Biochemist: The target is a GFA family protein from Litoreibacter, and the binder is an antibody Fv made of VH and VL, each chain numbered sequentially.
Target sequence: MSGSGAGTRQTASCHCGAVEITFTMKDDWSDARRCDCSLCRRVKPAALSSDVDALEVIRGQDTLKLYQFGTKTARHYFCGICGTHTHHQRRSNPSEMGVNVGCIVGADPRSAGDALWVDGVRHPNDPK
Starting binder, VH and VL: VH: EVQLVESGGGLVQPGGSLRLSCAASGFTIINKYIHWVRQAPGKGLEWVAAIYASSGKIYYADSVKGRFTISADTSKNTAYLQMNSLRAEDTAVYYCSREGHLIGFPVWGQGTLVTVSS VL: DIQMTQSPSSLSASVGDRVTITCRASQDIYGDLAWYQQKPGKAPKLLIYSASVLKSGVPSRFSGSRSGTDFTLTISSLQPEDFATYYCQQLLSLPLTFGQGTKVEIK

Structure prediction before any mutation:
């Protein structure tokens, strides 16, 4: 696995290989987070942060499917062929992407440590 | 360095044809949306066409559909806009641009002028 | 088609002024809006994406905001290099329409 902390360039792919992205880790592996919002409860990905403009789709941009719900603030991306959730633009900070740790090439998802849960049901930035 | 360079503009009579080129360097176009955007003298920006070469997806504005053809040659890392049946209202600077994922159009060429007049 | 209406069409300002440009979408585009700066004879330059996020390398005097279908570009203290024409662009659906532009002039 290349790199071990912030600033490291990583590659992530969906299960079938049709979607491939590269990104620069904003934080360390131990900073992976999970969200318990209605979507994340079902898919439960630990995600590492990247700046949006440091993430590049290098294969399969037209295969990616966008899913939005609620206020349609967060943007969730899936491979349209195999259904893998690869990344999302964060609701709380639109300058950030969360990249599914399980998609990172060469990564063991268990090596991300115990990812902390963020309250996605009552997010501080949600309208009341 | 990421660059796009347009060429092929010039003076042409109504009904004529021109082929514009958009040569890319610093990245490969096969897995990027490449767009053409034009700007008539003293006017605003108008989206014209887009291509995603790896899947062959192509899109046109209604104003050019049937007259313009966008294409790509991935071995030359170049996109093209074949413009047929040109009209005076097609007179513009033609830019090519690369769409970024979620970030609009971060890369633009410097443009090539097409003048359609008698 | 989604129409983007910018105002004002032009404005005159002095170095140091706070400048505000607005753009209104004809329908909800959520946060799918970009702002560009264009100088005469040059290609547009991306300033802001997702309505409020500065592109890397863009000075912090530029900011963007959204209220419903109304979007605002603000320059907090105008600099000599900021005299240009500014465009908004919706990125929700094809055709990817631009606003008509706002020319910022020295005076």
């Amino acid at each position: 696995m290349s790199g071990s902390g912030a600033g490291t360039r990583q590659t992530a792919s969906c299960h079938c290989g049709a979607v491939e992205i590269t990104f620069t880790m904003k934080d360390d592996w131990s900073d992976a987070r999970r969200c318990d919002c209605s979507l994340c409860r079902r898919v439960k990905p630990a995600a590492l942060s990247s700046d949006v403009d440091a993430l590049e789709v290098i294969r399969g941009q037209d295969t990616l499917k966008l899913y939005q719900f609620g206020t349609k603030t967060a943007r969730h991306y899936f491979c349209g062929i195999c259904g893998t959730h690869t990344h999302h633009q964060r609701r709380s900070n639109p300058s950030e992407m969360g990249v599914n740790v399980g998609c990172i090439v060469g990564a063991d998802p268990r090596s991300a440590g115990d990812a902390l849960w963020v309250d996605g049901v009552r997010h501080p930035n949600d309208p009341k | 360095e990421v660059q796009l360079v347009e060429s092929g503009g010039g003076l042409v009579q109504p009904g004529g044809s021109l082929r514009l080129s958009c040569a890319a360097s610093g990245f490969t176009i096969i897995n990027k949306y490449i767009h053409w955007v034009r700007q008539a003298p003293g006017k605003g920006l108008e989206w014209v066409a887009a291509i995603y070469a790896s899947s062959g997806k192509i899109y046109y504005a209604d104003s050019v559909k049937g007259r313009f053809t966008i294409s790509a040659d991935t071995s030359k890392n170049t996109a093209y806009l074949q413009m047929n049946s040109l009209r005076a209202e097609d007179t513009a600077v033609y830019y090519c641009s690369r769409e970024g994922h979620l970030i609009g159009f971060p890369v633009w060429g410097q443009g090539t002028l097409v003048t359609v007049s008698s | 088609d989604i129409q983007m209406t910018q105002s004002p069409s032009s404005l005159s300002a002095s170095v140091g002024d706070r400048v505000t440009i607005t753009c209104r979408a004809s329908q909800d585009i959520y946060g799918d809006l970009a702002w560009y700066q264009q100088k005469p004879g040059k290609a547009p330059k991306l300033l802001i994406y997702s309505a409020s996020v500065l592109k890397s390398g863009v000075p912090s005097r530029f900011s963007g905001s959204r209220s419903g279908t109304d979007f605002t570009l603000t320059i907090s203290s105008l600099q000599p290099e900021d005299f240009a024409t500014y465009y908004c662009q919706q990125l929700l659906s094809l055709p990817l329409t631009f606003g008509q532009g706002t020319k910022v002039e020295i005076k």
Every structure and every binding effect we discuss is a computed prediction, not a measurement. The first mutant carries H101Y in CDR-H3 of VH. What is its expected binding outcome?

Structural biologist: Probably much diminished binding. In the template, VH His101 packs against the target's Val57 and Tyr77 and hydrogen-bonds to its His87. The model can't place Tyr101 reliably, so no replacement contacts can be read. Tyrosine is bulkier than histidine and may not fit where the imidazole sat. The template keeps His101.

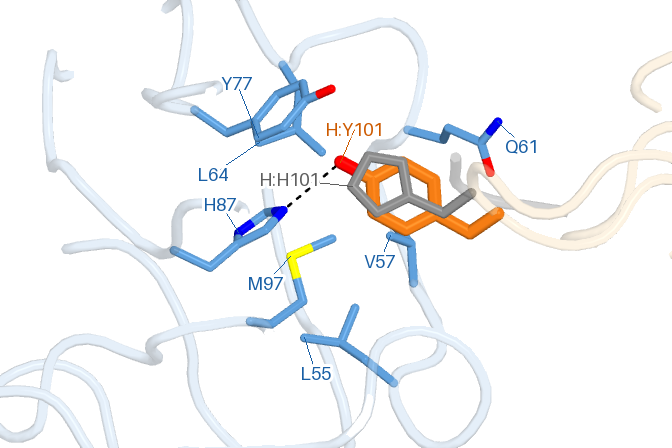
VH H101Y, with the old side chain in gray, the new one in orange and the target's Val57, Tyr77 and His87 in blue. Throughout, dashed lines are the polar contacts of just the one model drawn; the description keeps to bonds found in a majority of the models.

Biochemist: Next door in CDR-H3 is L102I. If it went into VH, would the complex with the target be more or less stable?

Structural biologist: More stable, by prediction. VH Leu102 sits among the target's Val52, Arg75, Tyr77, Gln89 and Met97, and Ile102 touches the same five residues. The contacts therefore don't explain the gain. One possibility is that isleucine, branched closer to the backbone, fills this largely nonpolar site a little better. L102I is carried forward into the template.

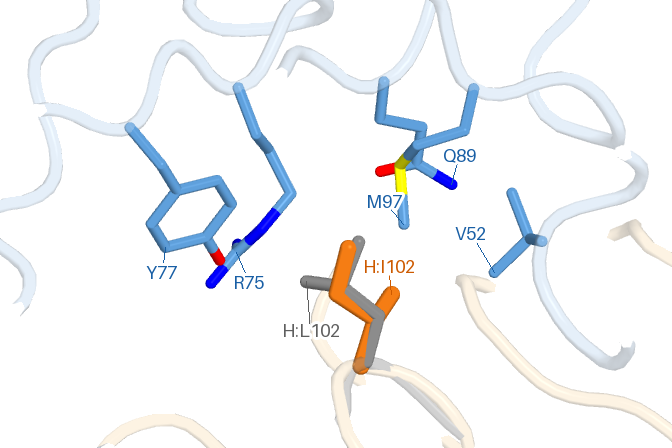
VH L102I beside the target's Val52, Arg75, Tyr77, Gln89 and Met97.

Biochemist: Now the light chain, with V53I in CDR-L2. Can you tell me whether binding to the target gets worse or better with this variant?

Structural biologist: Worse, most likely. VL Val53 packs against the target's Pro94 and Ser95, and so does Ile53. The listed contacts are the same, so they don't account for the loss. The extra carbon of isleucine may be slightly too much here, but that is only an inference. The template keeps Val53.

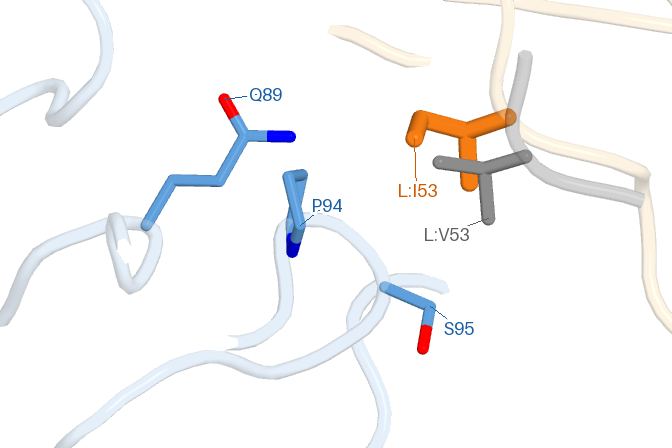
VL V53I near the target's Pro94 and Ser95.

Biochemist: Back to VH, and S54A in CDR-H2. Does it make this binder a better binder?

Structural biologist: No, it's predicted to be about the same. Neither VH Ser54 nor Ala54 has a steady contact with the target. Removing a hydroxyl that touches nothing on the target would plausibly cost little. The template stays as it is, with Ser54.

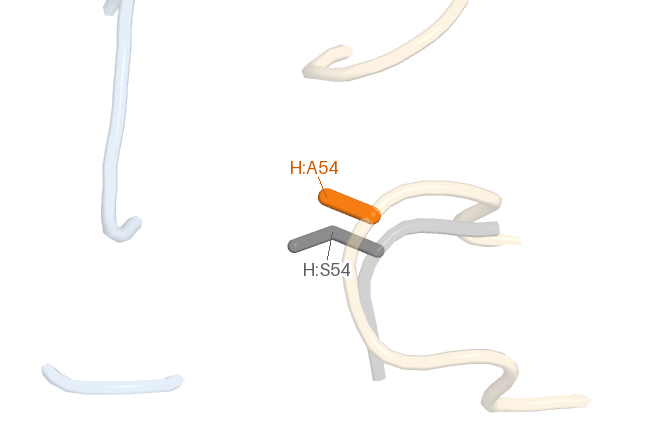
VH S54A, where no target residue is close enough to be drawn.

Biochemist: The next mutant has two substitutions, A53P in CDR-H2 of VH and L92Y in CDR-L3 of VL. What is the expected binding outcome of the pair?

Structural biologist: Probably improved binding. Neither VH Ala53 nor Pro53 holds a steady contact with the target. VL Leu92 has none either, while Tyr92 just grazes the target's Lys72. Elsewhere, VH Lys57 gains a hydrogen bond to the backbone of the target's Asp62. Proline is more rigid than alanine and might steady the loop, but the two changes came together, so neither can be credited alone. Both go into the template.

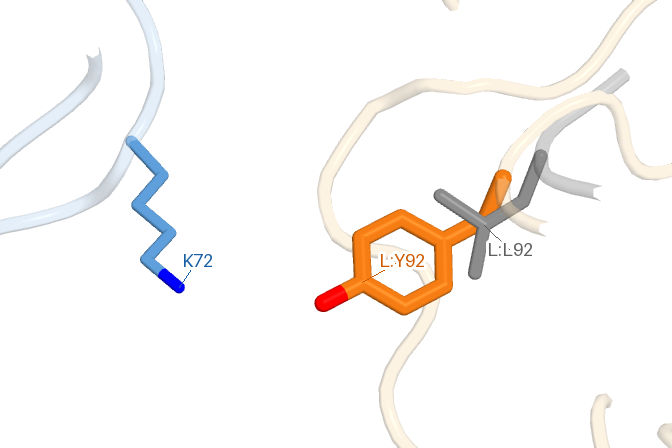
VL L92Y near the target's Lys72.

Biochemist: Another pair: N31D in CDR-H1 of VH, and Y49E at a framework position of VL. If both went into the binder, would the complex be more or less stable?

Structural biologist: Much less stable, according to the prediction. In the template, VH Asn31 hydrogen-bonds to the backbone of the target's Ile58 and packs against Ile58 and Arg59, while VL Tyr49 packs against Val52. Neither Asp31 nor Glu49 is placed with any confidence. A charged glutamate looks like a poor partner for the nonpolar Val52, which may be part of the problem, but the pair doesn't show which substitution does the harm. The template keeps Asn31 and Tyr49.

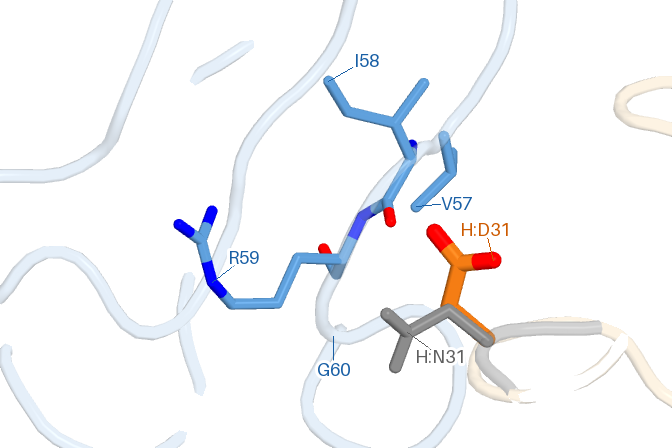
VH N31D laid onto the earlier design's pose, near the target's Val57, Ile58, Arg59 and Gly60.

Biochemist: VL position 92 again, this time Y92E. Does binding to the target get worse or better with that variant?

Structural biologist: Worse, most likely. VL Tyr92 has only a slight contact with the target's Lys72, and Glu92 has no steady contact at all. On charge alone, glutamate might be expected to attract that lysine, yet the model shows no salt bridge. Losing the tyrosine's small contact may matter, though it seems a thin explanation. The template keeps Tyr92.

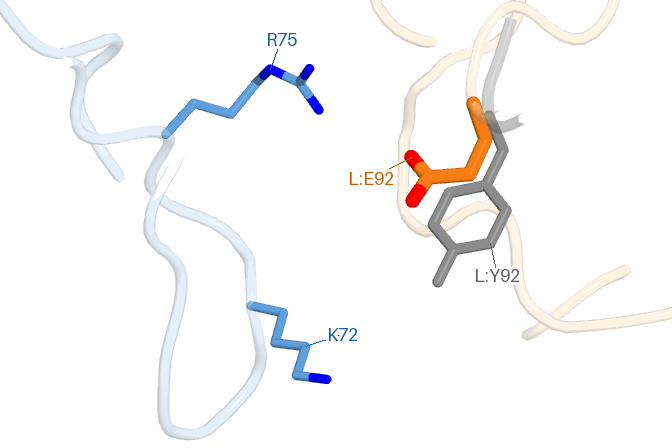
VL Y92E near the target's Lys72 and Arg75.

Biochemist: In CDR-H3 of VH there is also I103L. Does it make this binder a better binder?

Structural biologist: No, it's predicted to be no different. VH Ile103 packs against the target's Val52, and Leu103 does the same while also reaching Asp53. The two side chains are equal in size and similarly greasy, which probably explains why the swap changes so little. The template keeps Ile103.

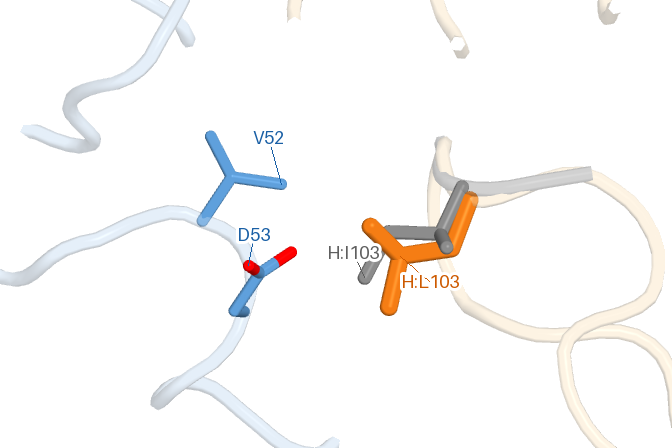
VH I103L near the target's Val52 and Asp53.

Biochemist: Then a double mutant, S55F in CDR-H2 of VH with S56R in CDR-L2 of VL. What is the expected binding outcome?

Structural biologist: Probably much diminished binding. VH Ser55 hydrogen-bonds to the target's Asp62, whereas Phe55 can only pack against it. VL Arg56 keeps hydrogen bonds to the target's Asp53 and adds a salt bridge with it. Around them, VH Asn31 loses its packing on Ile58 and Arg59, and VH Tyr33 trades packing on Gln61 for a hydrogen bond to Asp62. Phenylalanine has no polar group to offer an aspartate, so S55F is a plausible culprit, but the pair doesn't isolate it. The template keeps both serines.

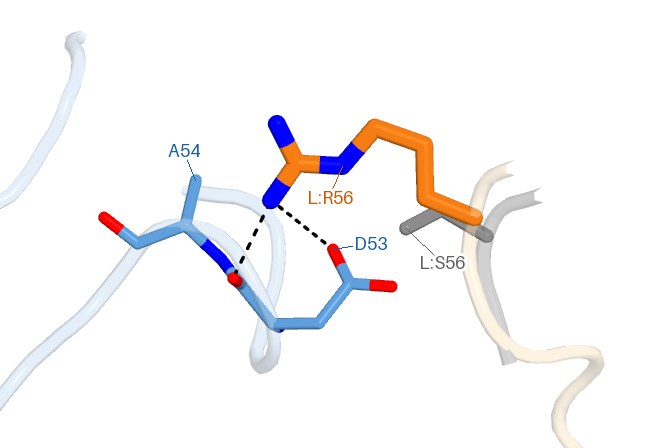
VL S56R near the target's Asp53 and Ala54.

Biochemist: Still in CDR-H3 of VH, consider G100K. Would the complex with the target be more or less stable?

Structural biologist: More stable, by prediction. VH Gly100 makes only a glancing contact with the target's Gln61. Lys100 forms salt bridges with Asp53 and Glu56, packs against Asp53 and hydrogen-bonds to its backbone. VH Glu99 also gains a hydrogen bond to Gln61, and VL Lys55 a salt bridge with Asp53, while the backbone of VL Ser56 loses its hydrogen bond to Asp53. A positive charge facing two acids is the likely reason for the gain. G100K is carried forward into the template.

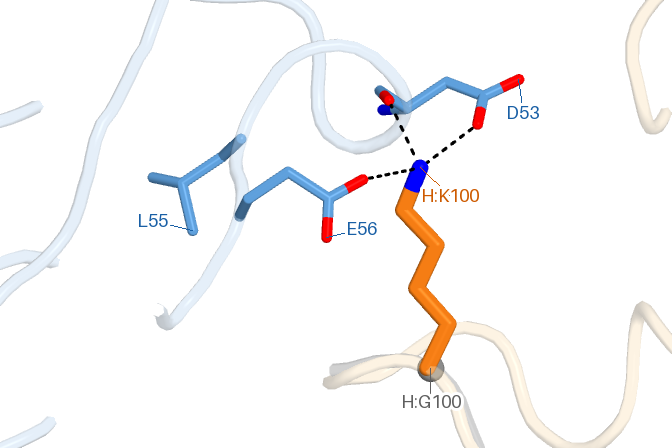
VH G100K near the target's Asp53, Leu55 and Glu56.

Biochemist: Now K57E in CDR-H2 of VH together with Y30W in CDR-L1 of VL. Does binding get worse or better?

Structural biologist: Worse, most likely. VH Lys57 forms a salt bridge with the target's Asp62, packs against it and hydrogen-bonds to its backbone. Glu57 instead puts a second negative charge close to that aspartate. VL Trp30 still packs against the target's Lys72 but loses the hydrogen bond Tyr30 made to it, and VH Asn31 loses its packing on Ile58. Charge repulsion at Asp62 is the more obvious suspect, though the two substitutions were not separated. The template keeps Lys57 and Tyr30.

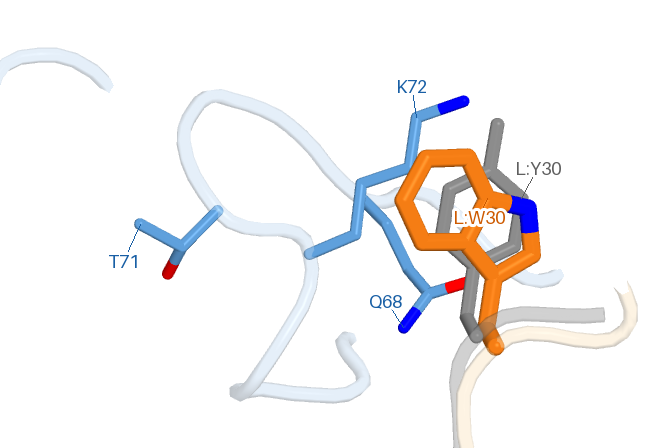
VL Y30W near the target's Gln68, Thr71 and Lys72.

Biochemist: CDR-L1 of VL also offers D32S. Does that make this binder a better binder?

Structural biologist: No, about the same, as modelled. VL Asp32 forms a salt bridge with the target's Arg75, and Ser32 replaces it with a hydrogen bond to the same arginine. A polar partner may be enough for Arg75 here, with or without a charge. The template keeps Asp32.

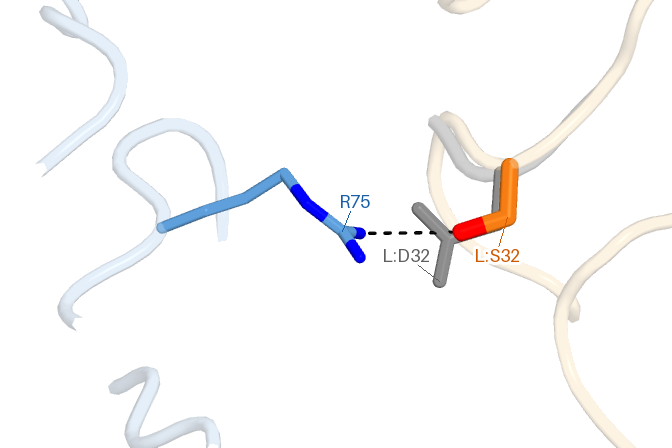
VL D32S near the target's Arg75.

Biochemist: In CDR-H2 of VH, take Y52W. What is the expected binding outcome?

Structural biologist: Probably diminished binding. VH Tyr52 hydrogen-bonds to the backbone of the target's Gly60 and Gln61 and packs against Gln61 and Asp62. Trp52 packs against Val57, Ile58 and Gln61 but makes neither hydrogen bond. Nearby, VH Asn31 loses its hydrogen bond to the backbone of Ile58 and its packing on Arg59, and VH Ser55 loses its hydrogen bond to Asp62. A few new contacts appear elsewhere, apparently without making up the difference. Tryptophan's larger ring system probably can't replace what the tyrosine hydroxyl provides. The template keeps Tyr52.

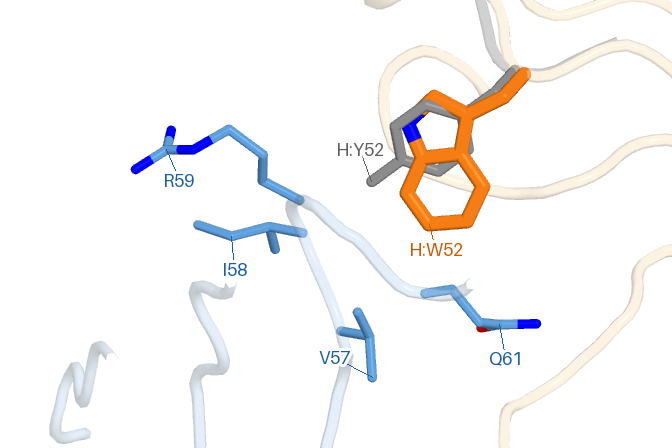
VH Y52W, with the old binder laid onto the new pose, near the target's Val57, Ile58, Arg59 and Gln61.

Biochemist: Two glutamines next, N31Q in CDR-H1 of VH and Y30Q in CDR-L1 of VL. Would the complex be more or less stable with both?

Structural biologist: About equally stable, by prediction. VH Gln31 still packs against the target's Ile58 and Arg59, and its hydrogen bond moves from the backbone of Ile58 to that of Gly60. VL Gln30 keeps packing against Lys72 but loses the hydrogen bond. Glutamine carries the same amide group as asparagine, which may be why position 31 copes, although a pair could also hide opposing effects. The template keeps Asn31 and Tyr30.

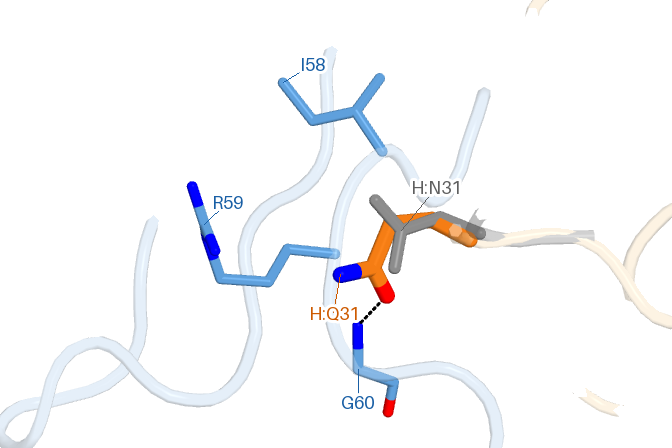
VH N31Q near the target's Ile58, Arg59 and Gly60.

Biochemist: And V53W in CDR-L2 of VL: does binding to the target get worse or better?

Structural biologist: Worse, most likely. VL Trp53 still packs against the target's Pro94 and Ser95, as Val53 does. Elsewhere, though, VH Lys100 loses its salt bridge with Asp53, and VH Ile103 its packing there. Isoleucine at this position is also predicted to weaken binding, so the spot may simply have little room for anything larger than valine. The template keeps Val53.

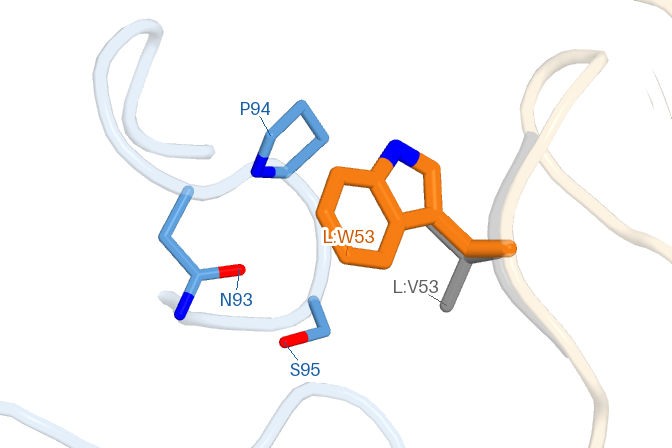
VL V53W near the target's Asn93, Pro94 and Ser95.

Biochemist: Which design stands best overall, and what does this target want from a binder?

Structural biologist: The best is the template as it now stands, with A53P, G100K and L102I in VH and L92Y in VL. It is predicted to bind far better than the starting design.
Best design, VH and VL: VH: EVQLVESGGGLVQPGGSLRLSCAASGFTIINKYIHWVRQAPGKGLEWVAAIYPSSGKIYYADSVKGRFTISADTSKNTAYLQMNSLRAEDTAVYYCSREKHIIGFPVWGQGTLVTVSS VL: DIQMTQSPSSLSASVGDRVTITCRASQDIYGDLAWYQQKPGKAPKLLIYSASVLKSGVPSRFSGSRSGTDFTLTISSLQPEDFATYYCQQLYSLPLTFGQGTKVEIK

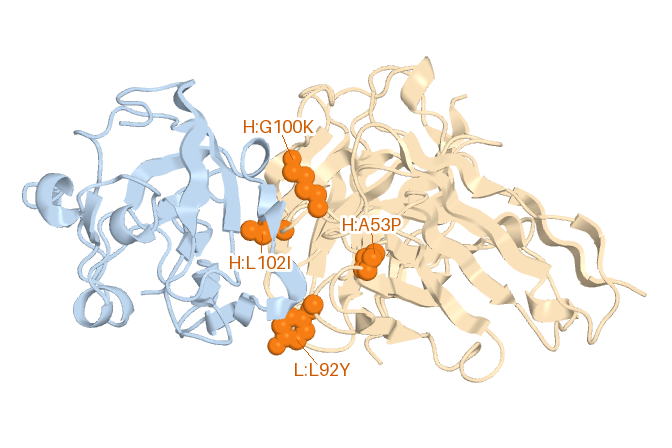
The whole final complex, with the target in pale blue, the binder in pale orange and the side chains that differ from the start as orange spheres.

Structural biologist: As for the target, the predictions favor a CDR-H3 that matches charge at one end and shape at the other. VH position 100 wants a lysine for Asp53 and Glu56. Position 101 wants histidine rather than tyrosine, position 102 prefers isleucine to leucine, and position 103 accepts either.

In CDR-H2, tyrosine at 52 is favored over tryptophan for its hydrogen bonds to the target's backbone. Lysine at 57 and serine at 55 both suit Asp62. Glutamate at 57 and phenylalanine at 55 are best avoided, though each was tried only alongside another change. At VH 31, asparagine looks safe and glutamine tolerable, while aspartate is suspect, again only from a pair.

On VL, position 53 wants a side chain no larger than valine against Pro94 and Ser95. Position 92 prefers tyrosine to glutamate, and position 32 needs only something polar for Arg75, as aspartate and serine do equally well. Tyrosine at 49 suits Val52, and glutamate there is doubtful.

Biochemist: So the broad rule is to put positive charge toward the target's acids, keep the nonpolar contacts snug, and be wary of extra bulk?

Structural biologist: Yes, that is what the predictions favor. They also warn that keeping the same contacts doesn't guarantee the same predicted binding, as VL position 53 shows.